# Fitting a minibinder to a bacterial nitroreductase

How does a small protein grip a surface where oily side chains lie among acids and bases? Covering nonpolar groups is generally favorable, but a charge stripped of water needs a partner. That is the problem posed by this site on a putative NAD(P)H nitroreductase from Pseudomonadota.

Target sequence: MDAIDALISRRSAIRLVDPAPSGQALEQILTAAARAPDHGKLRPWRFILIRGDDRKRLGAVFADAMLEQDPDAPEPLVEKRRQAPLRAPLIVTVAAKVDHTHPKIPAIEQIVAAGCAAQNIMVAAGALGFGCMWKTGAPAYDPAVKQALGLAETDEIVGFLYLGTEPTEPPQVRRPEAAEFATEWTAQAAGS

Starting binder, 64 residues: DPEFDRLIEELAKNPKYADHVAFFRRSFARLERQGAPPVEFSALTMELEKVVAAAQGRTVNHSQ

Folding the sequences together gives this model.
């Protein structure tokens, strides 16, 4: 697939089934992720791969974190949270290991670099014929979830990237014109 | 919070969701006590929006 086509056609999947990326395809996706621009060459991204029965364990972590914060959480919400990781055959959690004490590279640039890695996963997966969803929600900010994933409280979960095969073609989504977000900076604009 | 309040009032119209309403109110209050950053309130409000849509027989997709 042409690189421009891969970037322009990027979209969120709605439904994901087997097969997930594996073998060489998964290696290519992770290689693309690690090519994200990275100020200071800090390599702040971490890719945590969760598949098979470990998705059930992640679901239990999500549900237990909800119940730890609120023991009276409604059972339908707890169960929905528990089942969320089962919606795709592979989850790649993208995190930023953030050095908040770095003398030159601020935390936001380290997080942005991990975000660029996450975006590269989506584009590469699409180019290889897979679908991807980028999920966050309350689990991405929960200290118990971070701890279960081997992350510090000061690290950031950039997203849970759900990967698999789209069983049907998703509906087309209308996109805003890119020009809505672009402005020419000129000397007259600064004065007017 | 006007968006959260609007969604809570909408959900509360359905008595089958009384426990969900209580959960979202407790969760919002907890985030306030913790001094949580705005992104956590946004995540909670988006989850509430999905519950409101489900109560009305609708689906909401926040991703593109």

Every structure and outcome here is computed, with no affinity measurement behind it.

The binder meets the target through helix 2, helix 3 and its C-terminal loop. Each candidate adds binder mutations to the running best and is compared with it, beginning with the starting design.

## 1. Arg26→Lys + Arg30→Leu + Val39→Ala

What happens if two arginines on helix 2 become lysine and leucine while a valine on helix 3 shrinks?

Prediction: The modelled interface deteriorates sharply. Binder Arg26 normally pairs with target Asp70 and hydrogen-bonds to the Asp72 backbone, binder Arg30 bonds to target Gln69, and binder Val39 rests on target Tyr141. Leucine's side chain cannot hydrogen-bond, which may matter, but the candidate has no reliable pose to inspect.

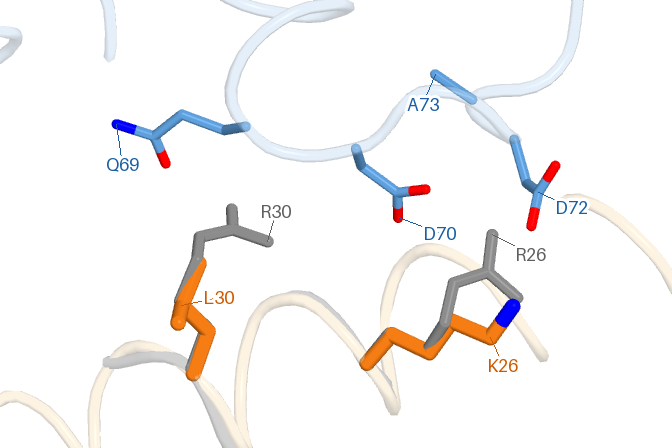
Arg26→Lys + Arg30→Leu overlaid on the earlier pose near target Gln69, Asp70 and Asp72, with old side chains gray, new ones orange and target residues blue. Each close-up shows one of several predicted models, with close polar atoms joined by dashes; only those that persist from model to model count as bonds in the text.

## 2. Phe24→Arg + Arg30→Gln + Glu47→Ser + Gln64→Thr

Suppose a ring gives way to a charge and three polar side chains shorten. What follows?

Prediction: A large deterioration, with no dependable placement of the binder. The mutations remove binder Phe24 from target Leu77 and binder Glu47 from its salt bridge with target Arg81, and alter two hydrogen-bonding residues. Any of these could contribute.

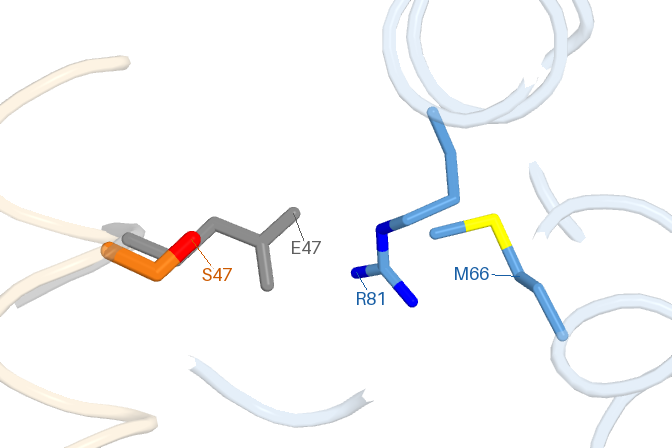
Glu47→Ser superimposed on the earlier pose, beside target Met66 and Arg81.

## 3. Asp1→Asn + His20→Phe + Val39→Pro + Gln64→Phe

How does the binder fare with two new phenylalanines, a proline in helix 3 and an amide at its first position?

Prediction: The modelled interface improves, and this becomes the running best. Binder Phe20 covers target Pro74, Pro76 and Leu77 as histidine does, plausibly suiting that nonpolar patch better. Binder Phe64 gives up glutamine's bonds to target Arg175, but lies against Trp134 and Thr136 and bonds backbone to backbone with Trp134. Binder Pro39 stays on target Tyr141, while binder Asn1 makes no lasting contact. No mutation can take sole credit.

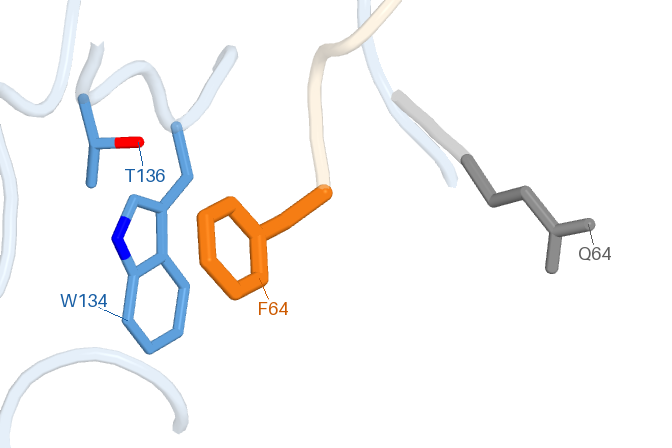
Gln64→Phe near target Trp134 and Thr136, with the old binder overlaid on the new pose.

## 4. Glu40→Arg

What does reversing this charge on helix 3 do?

Prediction: The modelled interface deteriorates severely. Binder Arg40 keeps glutamate's contact with target Tyr141 and even adds a hydrogen bond to its backbone. The cost may lie in the tail: binder Ser63 leaves target Lys135, and binder Phe64 loses its backbone bond to target Trp134 and its contact with Thr136.

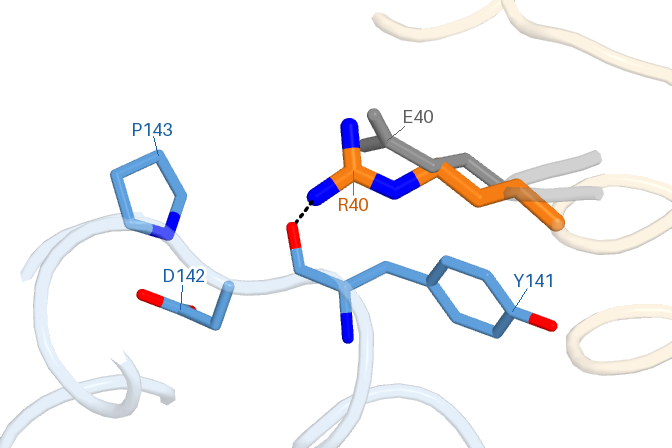
Glu40→Arg beside target Tyr141, Asp142 and Pro143.

## 5. Lys50→Glu

And the opposite reversal, farther along the same helix?

Prediction: This improves the modelled interface and is carried forward. Binder Lys50 sits near target Lys135, positive against positive, whereas Glu50 forms a salt bridge with target Lys80. Trading repulsion for attraction is the likely reason, even though binder Arg30 loses its bond to the target's Gln69 backbone.

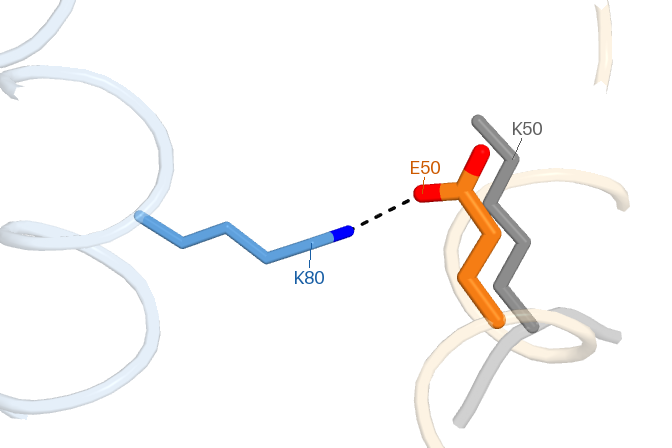
Lys50→Glu with target Lys80.

## 6. Ala43→Leu

What comes of a larger nonpolar side chain on the contact face of helix 3?

Prediction: The modelled interface deteriorates. Binder Leu43 touches target Gly137 and Tyr141, just as alanine does, but binder Pro39 and Glu40 both come away from that tyrosine. The extra bulk probably props the helix off the surface.

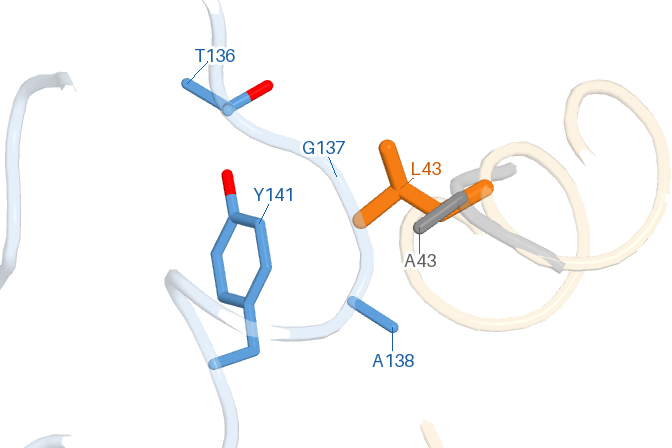
Ala43→Leu among target Thr136, Gly137, Ala138 and Tyr141.

## 7. Asp19→His + Phe24→Met + His62→Ile + Ser63→Gly

Where do paired changes in helix 2 and the tail lead?

Prediction: To a steep deterioration, and no trustworthy pose. In the running best, binder Asp19 and His62 only graze the target, while Phe24 and Ser63 rest on target Leu77 and Lys135, respectively. Methionine and glycine may make those spots too flexible, though the four effects cannot be separated.

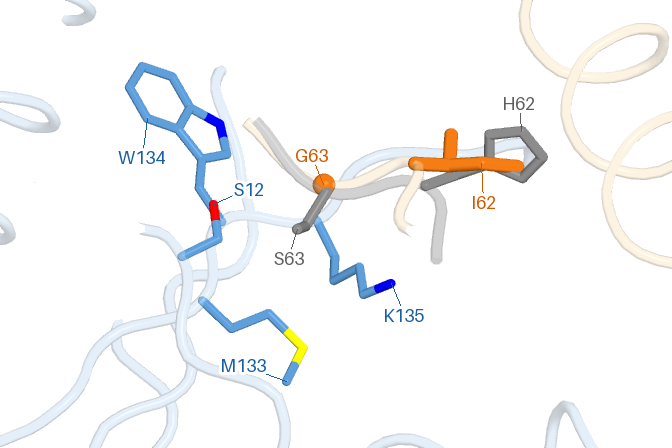
Ser63→Gly + His62→Ile near target Ser12, Met133, Trp134 and Lys135.

## 8. Arg30→Asn + Glu47→Trp + Glu50→Ile + Val51→Asn

What if two acids turn bulky and nonpolar, with asparagines at positions 30 and 51?

Prediction: The modelled interface deteriorates greatly, leaving the binder's position uncertain. Neither tryptophan nor isoleucine can reproduce the salt bridges from binder Glu47 and Glu50 to target Arg81 and Lys80. That is a plausible cause, but the residues facing target Gln69 and brushing Leu77 change too.

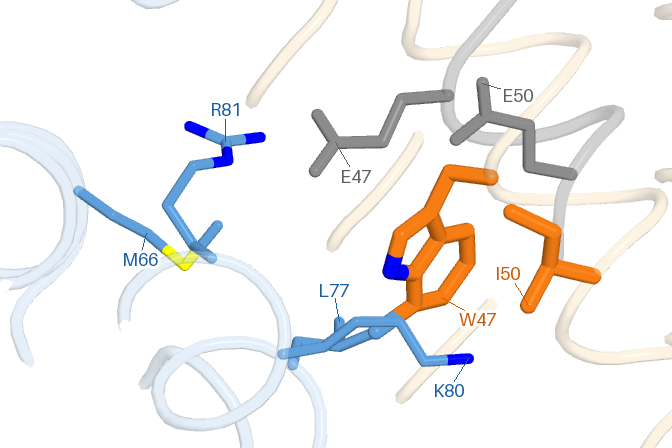
Glu47→Trp + Glu50→Ile with target Met66, Leu77, Lys80 and Arg81.

## 9. Asp19→Pro + Phe20→Gln + Arg26→Glu + Asn61→Asp

How do a proline, a glutamine and two new acids add up?

Prediction: The modelled interface deteriorates badly. There are local gains: binder Pro19 settles on target Pro74, and binder Asp61 turns a hydrogen bond with target Lys135 into a salt bridge. However, binder Gln20 misses target Pro76, and binder Glu26 finds no stable partner. Putting an acid where arginine pairs with target Asp70 may be especially costly.

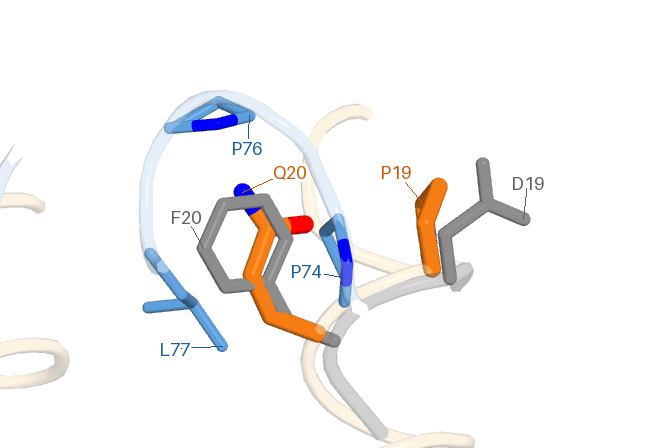
Phe20→Gln + Asp19→Pro beside target Pro74, Pro76 and Leu77.

## 10. Phe23→Met + Glu47→Met + Ser63→Trp

What would you expect from a methionine on each contacting helix and a tryptophan in the tail?

Prediction: A major deterioration, without a credible pose. Binder Phe23 nestles among target Met66, Asp70, Ala73, Pro74 and Leu77, a space that a flexible chain may fill poorly. The acid facing target Arg81 also disappears, and a large ring replaces the serine against target Lys135, so the cause stays unresolved.

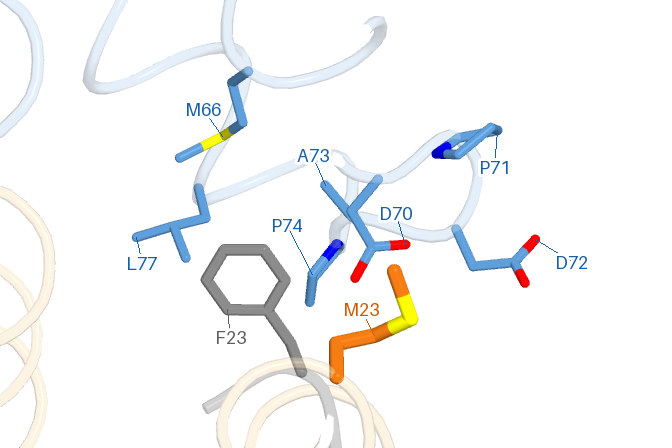
Phe23→Met overlaid on the earlier pose, amid target Met66, Asp70, Ala73, Pro74 and Leu77.

## 11. Phe23→Met + Phe24→Tyr + His62→Phe

Does methionine at 23 fare differently alongside two aromatic substitutions?

Prediction: Again the modelled interface deteriorates sharply, and no convincing pose emerges. Binder Glu47 is present this time, which adds suspicion to the loss of the Phe23 ring. Still, binder Tyr24 brings a hydroxyl to the position facing target Leu77, and the histidine skimming target Lys135 is gone.

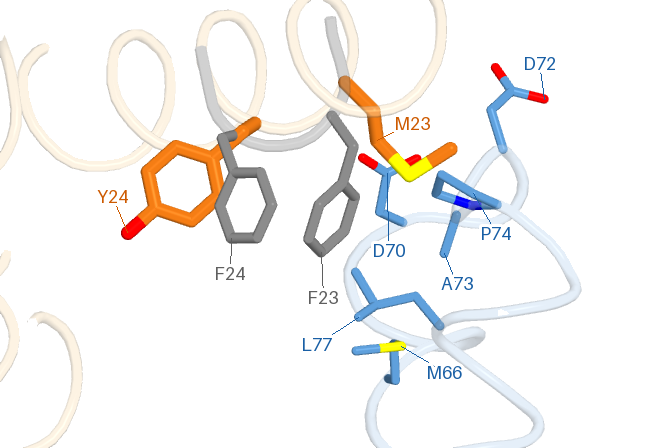
Phe23→Met + Phe24→Tyr placed on the earlier pose, near target Met66, Asp70, Pro74 and Leu77.

## 12. Leu31→Phe + Pro39→Val + Glu40→Arg

What happens when arginine at 40 comes with the original valine at 39 and a ring at 31?

Prediction: The modelled interface improves, giving a new running best. Binder Val39 and Arg40 maintain contact with target Tyr141, and binder Phe31 just reaches target Gln69, where leucine makes no stable contact. Binder Arg30 regains its bond to that glutamine's backbone, and the binder's His62 backbone bonds to target Lys135. Since Glu40→Arg alone is harmful in candidate 4, its effect appears to depend on position 31, position 39 or both.

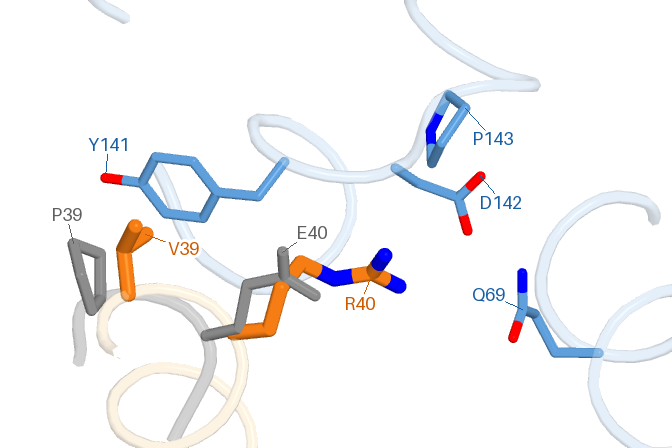
Glu40→Arg + Pro39→Val with target Gln69, Tyr141, Asp142 and Pro143.

## 13. Arg26→Asn

How does a short, neutral amide serve at this position on helix 2?

Prediction: The modelled interface deteriorates. Binder Arg26 forms a salt bridge with target Asp70 and a hydrogen bond to the Asp72 backbone, while asparagine merely grazes Asp70. Both charge and reach are lost, and either could matter.

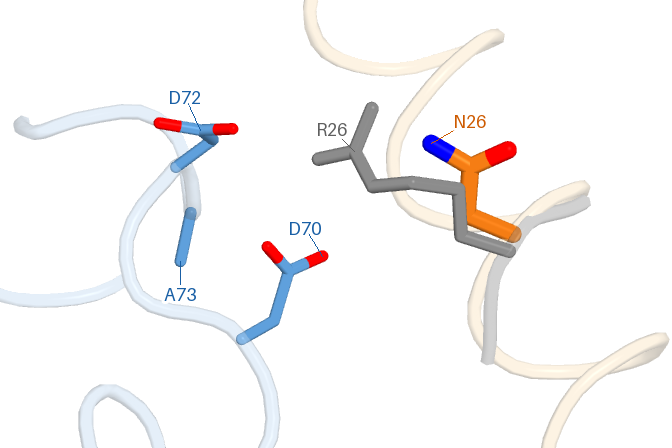
Arg26→Asn near target Asp70, Asp72 and Ala73.

## 14. Ser63→Ile

What does a branched, nonpolar side chain do in the tail?

Prediction: The modelled interface is essentially unchanged, so serine stays. Binder Ile63 turns glancing contacts with target Ser12, Met133 and Lys135 into closer packing, but binder Asn61 loses its hydrogen bond to that lysine. Gain and loss may cancel.

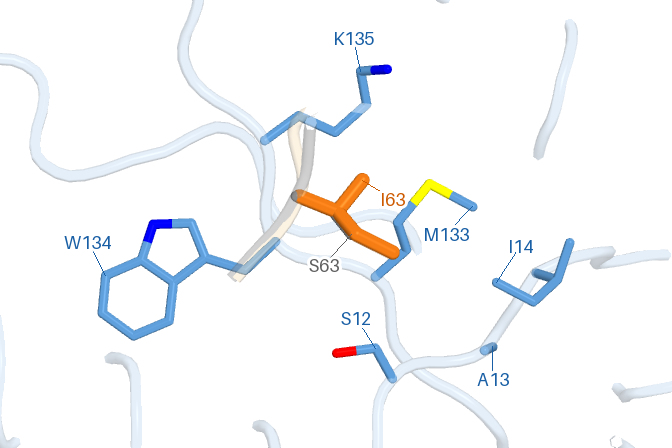
Ser63→Ile beside target Ser12, Met133, Trp134 and Lys135.

## 15. Phe23→Tyr

What difference does a hydroxyl on this helix 2 ring make?

Prediction: The modelled interface holds about level, and phenylalanine is retained. Binder Tyr23 touches the same target residues, Met66, Asp70, Ala73, Pro74 and Leu77, while binder Glu47 gains contact with target Leu77. The shared ring seems to do the work.

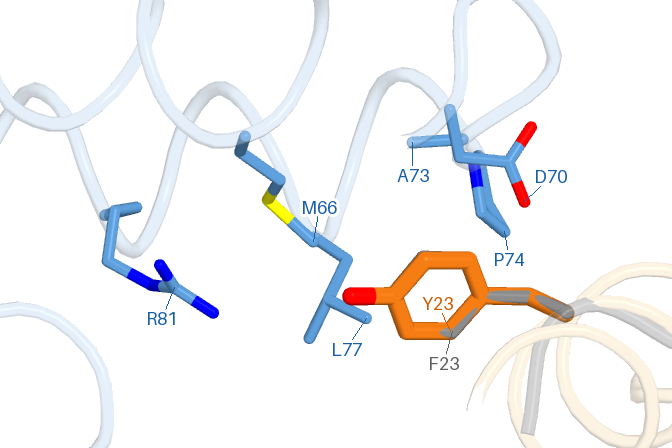
Phe23→Tyr among target Met66, Asp70, Ala73, Pro74 and Leu77.

## 16. Asp19→Glu + Phe23→Tyr + Glu47→Asn + Asn61→Met

And if that tyrosine arrives with a longer acid at 19, an amide at 47 and methionine at 61?

Prediction: The modelled interface deteriorates heavily. Binder Asn47 offers target Arg81 a hydrogen bond in place of a salt bridge. Binder Tyr23 and Arg30 now bond to target Asp70, while binder Arg26 loses its bonds to target Asp70 and Asp72. Binder Glu19 and Phe20 slip off target Pro74 and Leu77, respectively, and binder Met61 trades target Lys135 for Met133. Tyrosine alone is tolerated, so the other mutations, or the combination, probably bear the blame.

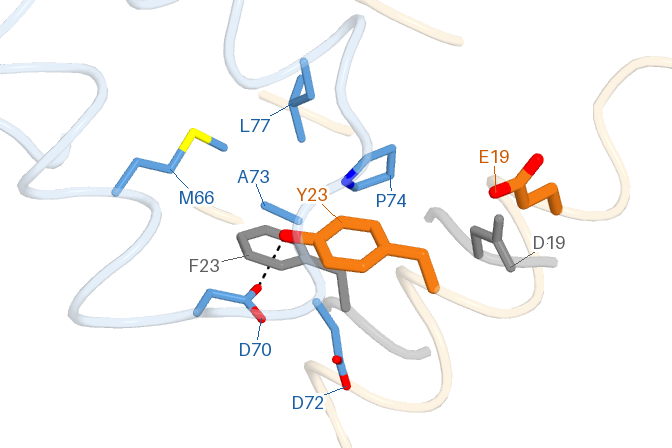
Phe23→Tyr + Asp19→Glu near target Asp70, Asp72, Pro74 and Leu77.

## 17. Arg26→Gln

How does glutamine, one carbon longer than asparagine, do at position 26?

Prediction: Here too the modelled interface deteriorates, and arginine stays. Binder Gln26 only skims target Asp70, replacing neither the salt bridge nor the bond to the target's Asp72 backbone. Together, the amides suggest a need for arginine's charge, its reach or both.

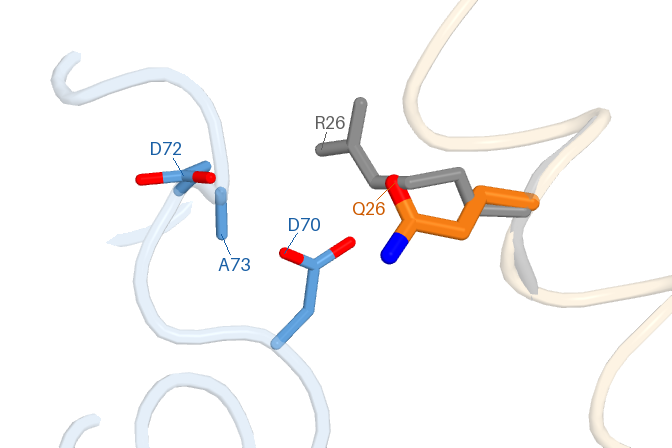
Arg26→Gln beside target Asp70, Asp72 and Ala73.

## What does this target want from a binder?

The overall best is candidate 12, whose confidently modelled interface is greatly improved over the start. It carries Asp1→Asn + His20→Phe + Leu31→Phe + Glu40→Arg + Lys50→Glu + Gln64→Phe, with position 39 back at valine.

Final binder: NPEFDRLIEELAKNPKYADFVAFFRRSFARFERQGAPPVRFSALTMELEEVVAAAQGRTVNHSF

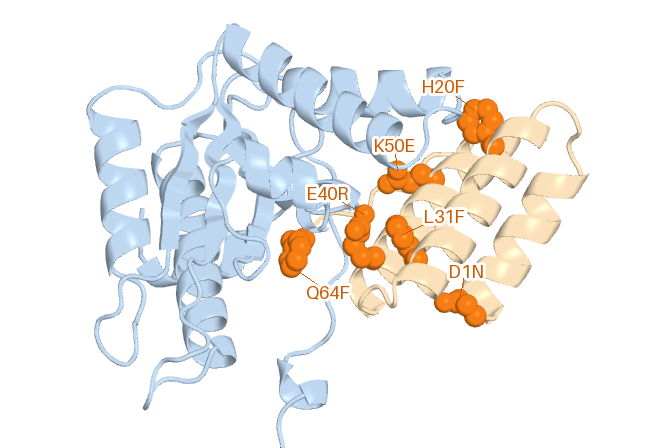
The final complex, with the target pale blue, the binder pale orange and side chains that differ from the start as orange spheres.

On helix 2, the predictions favor aromatic rings at binder positions 20, 23 and 24 over the target patch around Pro74 and Leu77, with phenylalanine or tyrosine acceptable at 23. Beside them, binder Arg26 engages target Asp70 and Asp72, and binder Arg30 bonds to target Gln69.

On helix 3, they favor acids at binder positions 47 and 50 opposite target Arg81 and Lys80, and a small residue at 43 that lets positions 39 and 40 reach target Tyr141. In the tail, the favored design bonds to target Lys135 through binder Asn61 and the His62 backbone, and lays Phe64 against target Trp134 and Thr136. Single mutations support the choices at 26, 43 and 50, whereas most other preferences are inferred from grouped changes.

The predictions argue against neutral amides at binder position 26, bulk at 43 and lysine at 50. They also caution against removing the helix 2 rings or the acid at 47, and against introducing Arg40 without regard to the residues around it.